# Side-chain choices in a minibinder against a nucleotidyl transferase domain protein

The target is Polymerase nucleotidyl transferase domain-containing protein.

Target sequence: MGIRDKKMGTKLGFITPTLMQVFEFFLEDSRKEYHEREVVRRTGVSKGSANKILKLLTSLGFLTREEKGRLAIYRLNQKEATVKQFKILINTFELKPLTDKLKDISRRVVLFGSCAQGTDTKESDIDILVVTDEKEPTGEIISEFNRKSERKVAPITVDMNEYIKLKREDKPLYENIERGITLWEAE

Starting binder sequence: DDLEAAMDRVERRLREAGLDPDDRAIVEQLLRGIEDLRAQAAAARGDPELSERLEGQAAVFLMFAEYLLENYLSPEGRRRRRRRRRRRRR

Here is the predicted structure of the unmutated complex.
């Protein structure tokens, strides 16, 4: 099946899996600028398709485009309000290997802070709460994840009694966690 | 209309998927993203250029949601995850 280009200004009939490949590439590495040729090389999308897709994503406000000499350079537009939603989604997917390992030993895992709000930067820690009776194994799992990750997970690891006490002892933190995204919760 | 119909279709898929609890946070984040974009588009009806841009953004978000659902929540992806869990417990 050939790659289908999205036409500008039209709705669902012109969205293709190829557009998703290019956009996912930018969402996964939001810190970098890319020339069109680099996008083609890294994603394998045809040169014609890449050009149309990059222009479309720019016109929609998801990317910014800057000319440096003869080269067009593209970057994720972190100022665009809707980009926050994509960042939150990617943050959730990036944590799935960690969440999968923690669910066997925890009662609850919550993403909170900037990563849960889509306001994170490449320098932001990834704030999670882990409710567990097994704090040492939890620390080991998080440490191993952090060795492989560019951004570090900054855990708050508590048992159930400590979590209940947070509501009284640090209400702002408790409320921030409760506005977060539950990644795992035992029945 | 077409975007609304597609969003309703995705929401119906999410309700009908019989989701593993591990995937629920991802799916619920997709639903919140779609609802936020719908609200923004509705608020922008007085600005046709902004409204058209928001509709395009919602279309890309919906396509990304369907792309991720197919790659991560398909029966094949779920079977791979279950095999991994069983090996760890043995």
């Amino acid at each position: 099946m050939g790659i289908r280009d999205k036409k500008m200004g039209t709705k669902l009939g012109f969205i293709t899996p190829t557009l998703m490949q290019v956009f996912e590439f930018f969402l996964e590495d939001s810190r970098k600028e890319y020339h069109e040729r680099e996008v083609v090389r890294r994603t394998g999308v045809s040169k014609g398709s890449a050009n149309k897709i990059l222009k479309l994503l720019t016109s929609l406000g998801f990317l910014t485009r800057e000319e440096k000499g003869r080269l067009a350079i593209y970057r994720l537009n972190q100022k665009e309000a809707t980009v926050k939603q994509f960042k939150i989604l990617i943050n959730t997917f990036e944590l799935k290997p960690l969440t999968d390992k923690l669910k066997d030993i925890s009662r609850r895992v919550v993403l909170f802070g900037s990563c849960a709000q889509g306001t994170d930067t490449k320098e932001s820690d990834i704030d999670i709460l882990v409710v567990t009776d097994e704090k040492e194994p939890t620390g080991e799992i998080i440490s191993e994840f952090n060795r492989k990750s560019e951004r570090k997970v900054a855990p708050i690891t508590v048992d159930m009694n400590e979590y209940i006490k947070l509501k009284r002892e640090d209400k702002p933190l408790y409320e921030n966690i409760e506005r977060g995204i539950t990644l795992w919760e035992a029945e | 209309d077409d975007l609304e119909a597609a969003m309703d279709r995705v929401e119906r898929r999410l309700r009908e998927a019989g989701l593993d609890p591990d995937d629920r946070a991802i799916v619920e984040q997709l639903l919140r993203g779609i609802e936020d974009l719908r609200a923004q588009a509705a608020a922008a009806r007085g600005d046709p250029e902004l409204s058209e841009r928001l509709e395009g953004q919602a279309a890309v978000f919906l396509m990304f949601a369907e792309y991720l659902l197919e790659n991560y929540l398909s029966p094949e992806g779920r079977r791979r995850r279950r095999r991994r869990r069983r090996r760890r417990r043995r």

Every structure and every effect on binding described here is a computer prediction, not a measurement.

## Helix 3 and its neighbors

The binder mutant Phe64→Val + Tyr67→Leu makes the modelled interaction much weaker. In the starting design, Phe64 lies among target Met20, Glu24, Leu27, Phe86 and Ile90, while Tyr67 touches target Met20 and hydrogen-bonds to Glu24. The mutant cannot be placed reliably. Its smaller side chains probably cover this largely hydrophobic patch poorly, though neither substitution can be blamed alone. The parent sequence, meaning the best design so far, stays unchanged.

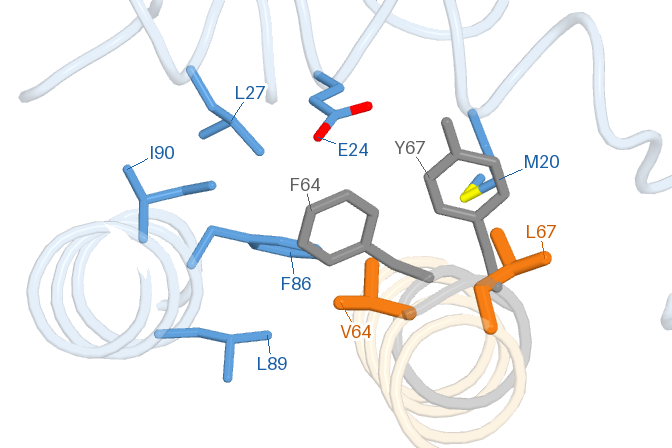
Phe64→Val + Tyr67→Leu laid onto the earlier pose, with old side chains gray, new ones orange and target residues, including Met20, Glu24 and Phe86, blue. Each close-up shows one of several predicted models, with close polar atoms joined by dashes; the discussion ignores those that don't recur across predictions.

With Ala59→Glu, predicted affinity rises sharply, and this mutant becomes the parent sequence. Alanine only grazes target Leu12 and Ile15, and glutamate has no stable partner, so local contacts do not explain the gain. The benefit may be indirect: binder Tyr72 gains a hydrogen bond to target Glu24, and binder Leu73 reaches target Lys96, although some other contacts disappear.

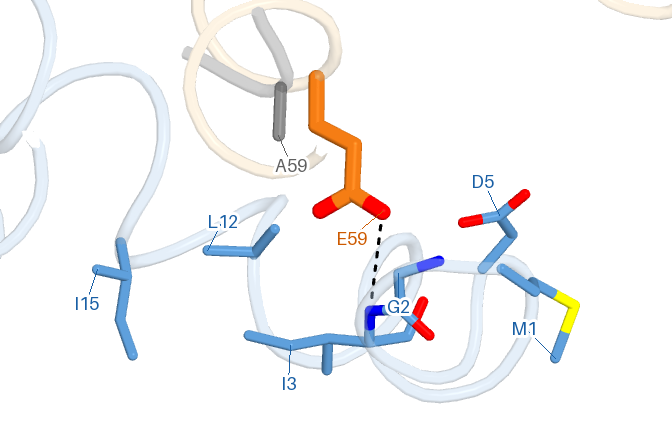
Ala59→Glu with target residues including Ile3, Asp5, Leu12 and Ile15.

Gln40→Ser + Tyr72→Trp comes out far behind in the prediction. Serine loses glutamine's hydrogen bond to target Thr82, presumably because it is too short. Tryptophan still meets target Phe93 but gives up tyrosine's hydrogen bond to Glu24 and its contact with Glu94. Binder Arg81 also loses its salt bridges to target Glu24 and Glu28. Either substitution could be responsible.

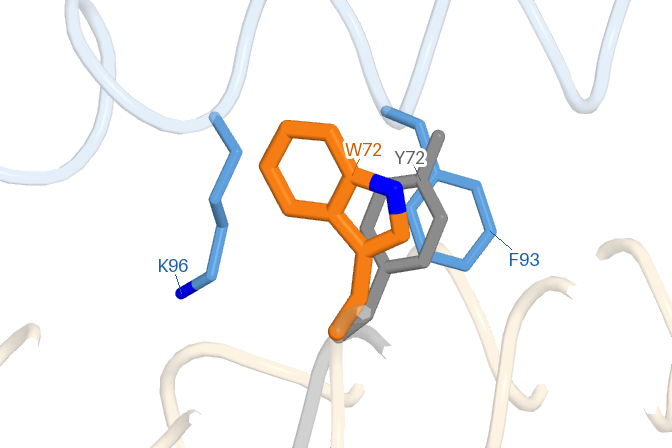
Tyr72→Trp with target Phe93 and Lys96, the old binder laid onto the new pose.

For Gln57→Arg + Tyr67→Val, computed binding goes down steeply. Gln57 rests against target Phe62 and hydrogen-bonds to Glu80, Thr82 and the Leu60 backbone, while Tyr67 meets target Met20 and Glu24. No dependable binding arrangement emerges for the mutant. An amide both donates and accepts hydrogen bonds, a role the longer, donating arginine may be unable to fill, but losing the tyrosine ring could also contribute.

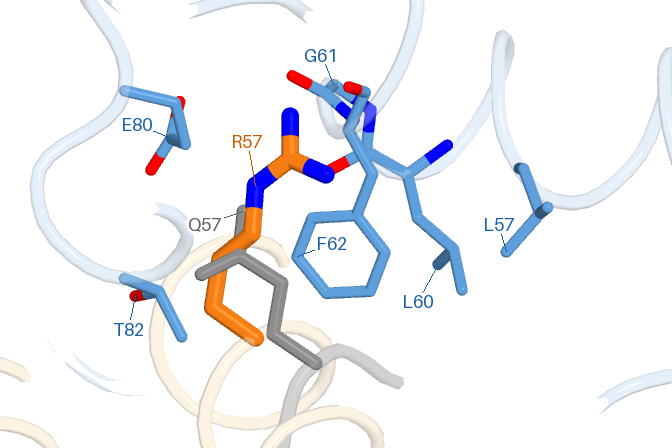
Gln57→Arg laid onto the earlier pose, with target Leu60, Phe62, Glu80 and Thr82.

## Around target Phe93 and Lys96

Asp23→Asn is predicted to be helpful and is carried forward. Aspartate forms a salt bridge with target Lys96 but also sits near the negative Asp100. Neutral asparagine keeps no lasting contact. Relief of repulsion plausibly outweighs the lost bridge, so a charge should be judged against all its neighbors.

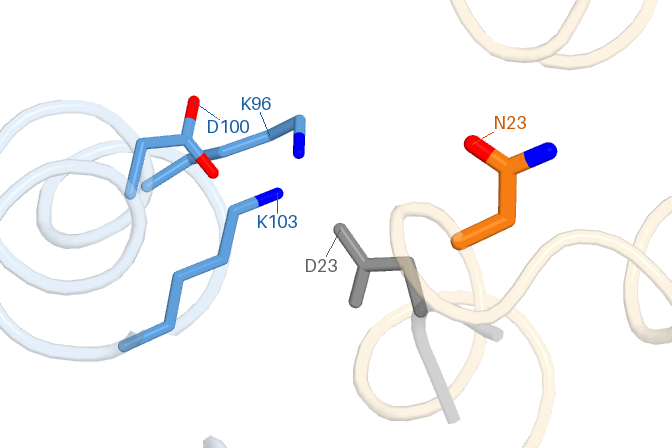
Asp23→Asn with target Lys96, Asp100 and Lys103.

Tyr72→Phe causes a large fall in predicted affinity. In the parent sequence, the tyrosine leans against target Phe93; without its hydroxyl, the binder's placement becomes uncertain. The hydroxyl therefore seems important, but the contacts do not show why, since the earlier hydrogen bond to target Glu24 is absent from this parent's model.

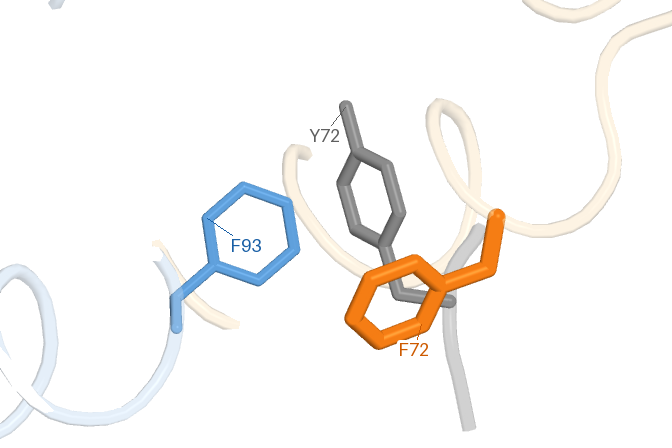
Tyr72→Phe with target Phe93.

The modelled interaction gets stronger with Asp22→Ser + Ile26→Val, and both substitutions join the parent sequence. Serine keeps the backbone hydrogen bond to target Lys96, shedding both a salt bridge to Lys103 and a like-charge encounter with Asp100. Valine touches target Thr92 and Phe93, as isoleucine does. The binder also shifts, and its Gln29 gains hydrogen bonds to target Gln85. Charge relief and a better fit are both plausible causes, which this mutant cannot separate.

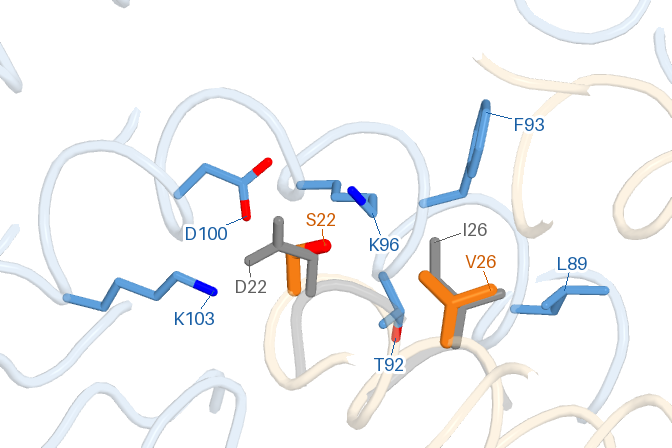
Asp22→Ser + Ile26→Val with target Thr92, Phe93, Lys96, Asp100 and Lys103.

## The central face and its margins

With Gln29→Val + Gly33→Leu, computed binding goes down. Valine retains contact with target Ile88, Leu89 and Thr92 but loses Ile181 and the hydrogen bonds to Gln85. Leucine lies against Gln85, which glycine only skims, and binder Phe61 loses touch with that residue. Target Gln85 may prefer a polar partner, although the added bulk could also matter.

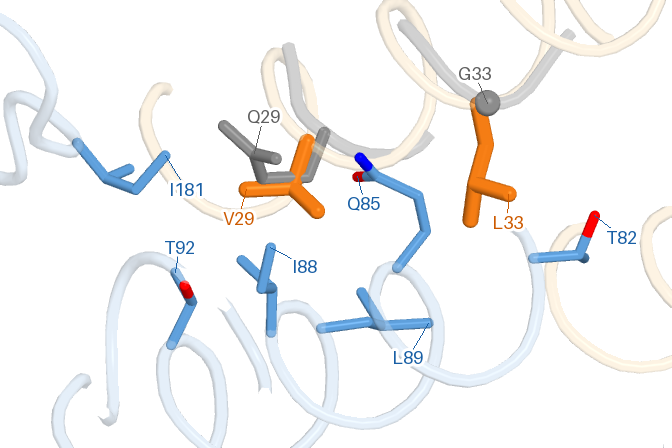
Gln29→Val + Gly33→Leu with target Gln85, Ile88, Leu89, Thr92 and Ile181.

Phe64→Leu + Arg88→His leaves predicted affinity about the same, so the parent sequence stands. Leucine keeps target Met20 and Phe86 and exchanges Phe23 for Leu89, suggesting that a sizeable aliphatic group can replace the ring. Binder position 88, in helix 4, has no regular target partner in either form.

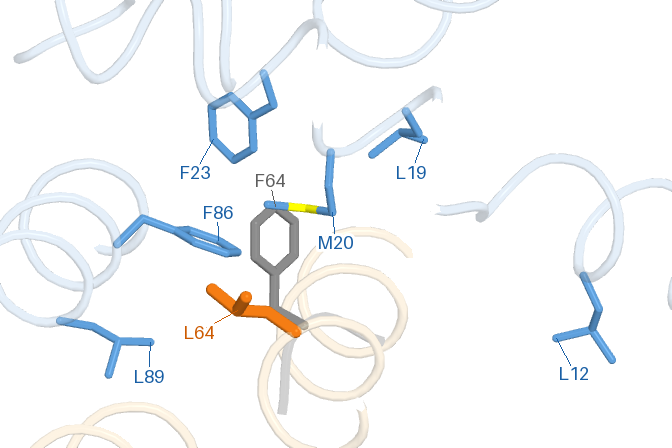
Phe64→Leu with target Met20, Phe23, Phe86 and Leu89.

Arg81→Lys is predicted to be harmless, but brings no gain and is not kept. This helix 4 substitution preserves the positive charge, and neither side chain engages the target consistently.

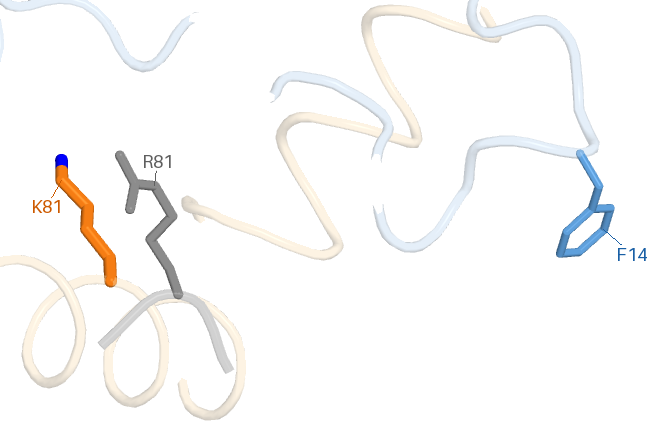
Arg81→Lys with target Phe14.

Asp36→Ser comes out about level in the prediction and is not adopted. The helix 2 aspartate only brushes target Gln85, so there is apparently little to lose when serine makes no firm contact.

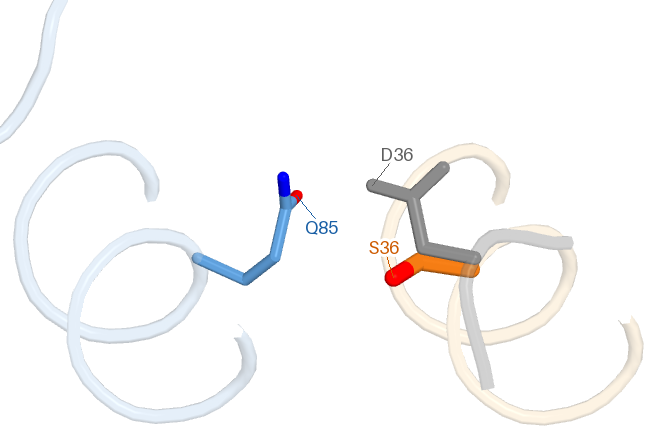
Asp36→Ser with target Gln85.

Computed binding hardly moves with Gln40→Arg, and glutamine stays. Arginine preserves the hydrogen bond to target Thr82 and adds a salt bridge to Glu80. The cost of desolvating and ordering a long, charged side chain may cancel that attraction.

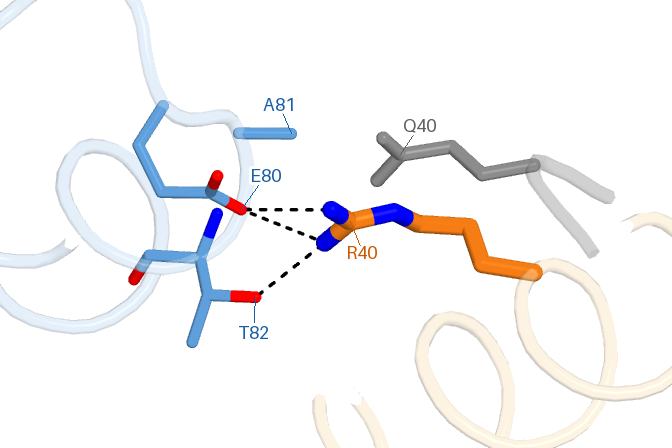
Gln40→Arg with target Glu80, Ala81 and Thr82.

Asp36→Asn leaves the modelled interaction essentially unchanged and is set aside. A marginal contact with target Gln85 becomes a hydrogen bond, which may merely replace one to water. Together with the serine mutant, this suggests a tolerant position.

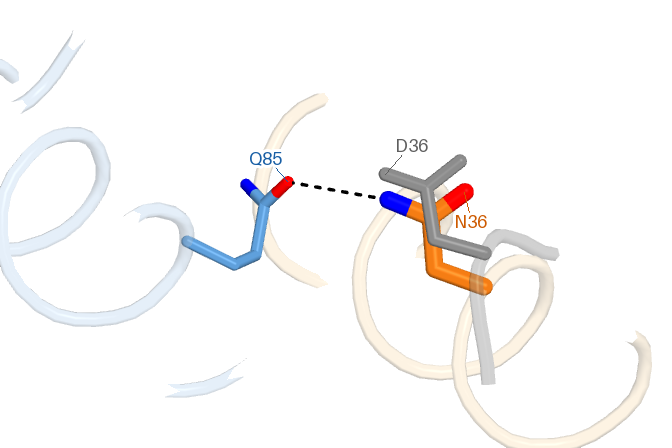
Asp36→Asn with target Gln85.

## The hydrophobic surface from target Met20 to Ile181

Tyr67→Phe is predicted to be neutral, and the parent sequence is retained. Phenylalanine keeps target Met20 and adds Leu12, while binder Gln29 loses its hydrogen bonds to target Gln85. The hydroxyl appears dispensable here, unlike at binder position 72: the same chemical change can fare very differently along one helix.

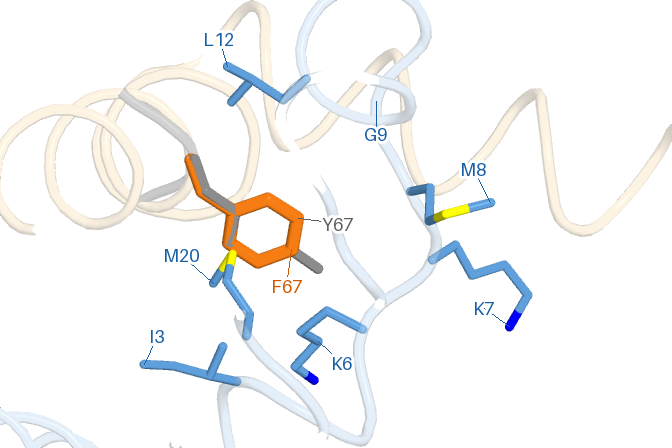
Tyr67→Phe with target residues including Met8, Leu12 and Met20.

Predicted affinity falls steeply with Gln57→Ile + Phe64→Trp. Isoleucine touches target Leu60, Phe62 and Thr82 but cannot reproduce glutamine's hydrogen bonds. Tryptophan loses target Phe23 while spreading onto Glu24, Leu27, Leu89 and Ile90. The binder moves, and its Gln29 no longer bonds to target Gln85. Lost polar pairing, excess bulk or both may outweigh the wider coverage.

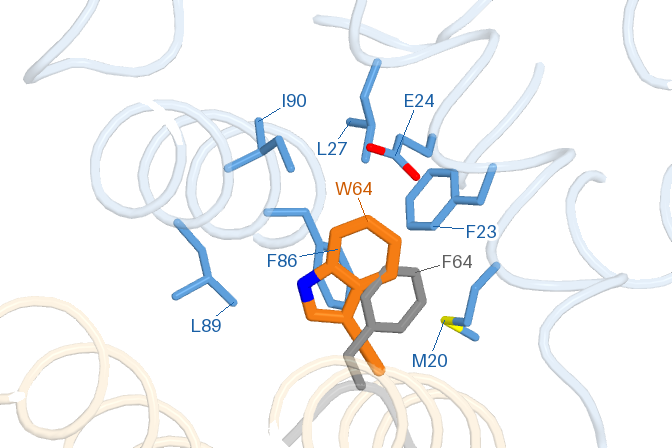
Phe64→Trp with target Met20, Phe23, Glu24, Leu27, Phe86, Leu89 and Ile90.

Tyr72→Val is predicted to be very harmful. Valine still reaches target Phe93, but the binder settles differently. Its Gln29 and Gln40 lose their hydrogen bonds to target Gln85 and Thr82, and new polar contacts from binder Asp36 and Arg53 evidently do not compensate. Alongside the phenylalanine and tryptophan mutants, this suggests that hydrophobic contact alone is insufficient at position 72.

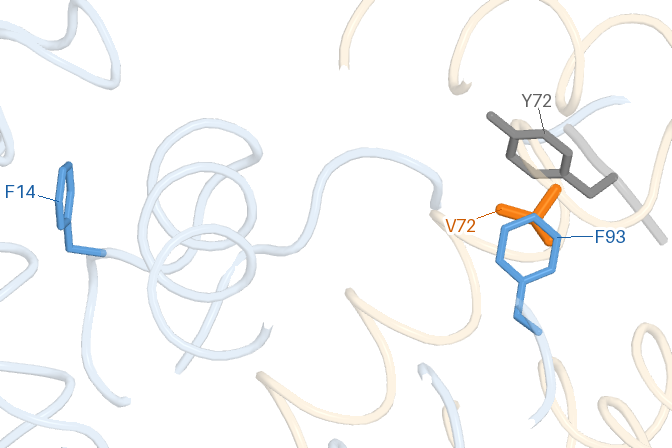
Tyr72→Val with target Phe14 and Phe93.

Gln29→Leu comes out behind in the prediction. Leucine preserves the contacts with target Ile88, Leu89, Thr92 and Ile181, but the hydrogen bonds to Gln85 vanish, as do those made by binder Ser22 and Gln40. This single substitution supports the inference that the amide helps seat helix 2 in a way that a nonpolar group cannot.

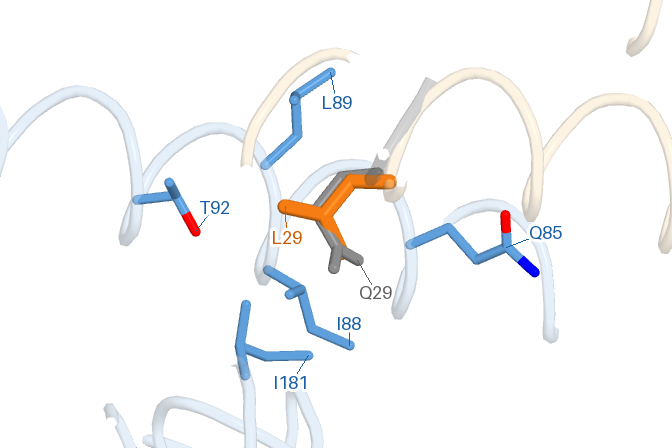
Gln29→Leu with target Gln85, Ile88, Leu89, Thr92 and Ile181.

## The whole interface

The best design carries Asp22→Ser + Asp23→Asn + Ile26→Val + Ala59→Glu. Its computed binding is far stronger than that of the starting design, and its interface is predicted with confidence.

Final binder sequence: DDLEAAMDRVERRLREAGLDPSNRAVVEQLLRGIEDLRAQAAAARGDPELSERLEGQAEVFLMFAEYLLENYLSPEGRRRRRRRRRRRRR

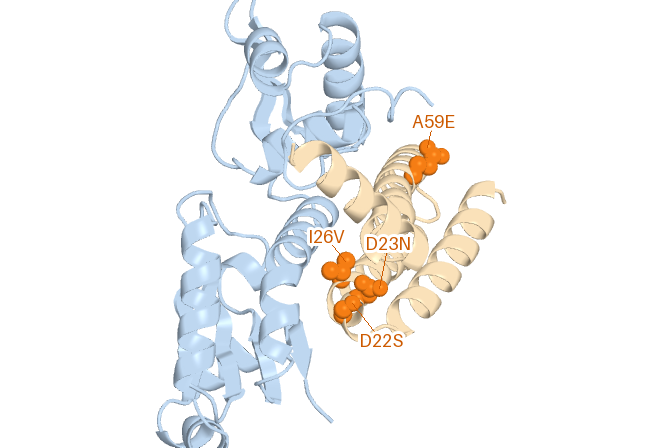
The final complex, with the target pale blue, the binder pale orange and side chains that differ from the start as orange spheres.

The predictions favor a hydrophobic face on binder helices 2 and 3, held in place by particular polar groups. On helix 2, Ala25, Val26 and Leu30 cover target Leu183, Thr92, Phe93 and Leu89. On helix 3, Val60, Phe61, Met63, Phe64, Tyr67 and Leu68 cover the surface formed by target Met20, Phe23, Phe62, Phe86, Leu89 and Phe93.

The clearest preferences in the binder are tyrosine at 72, glutamine at 29 facing target Gln85, and glutamate at 59, despite its lack of a fixed partner. Glutamine at 57 also looks important, though it is only ever replaced alongside another residue. Neutral polar side chains are favored at 22 and 23. Position 64 appears to accept phenylalanine or leucine, 67 tyrosine or phenylalanine, and 40 glutamine or arginine.

The predictions argue against negative charge near target Asp100, nonpolar replacements for binder Gln29, replacing Tyr72, and shrinking positions 64 and 67 together. Extra polar contacts at binder positions 36 and 40 bring no computed gain.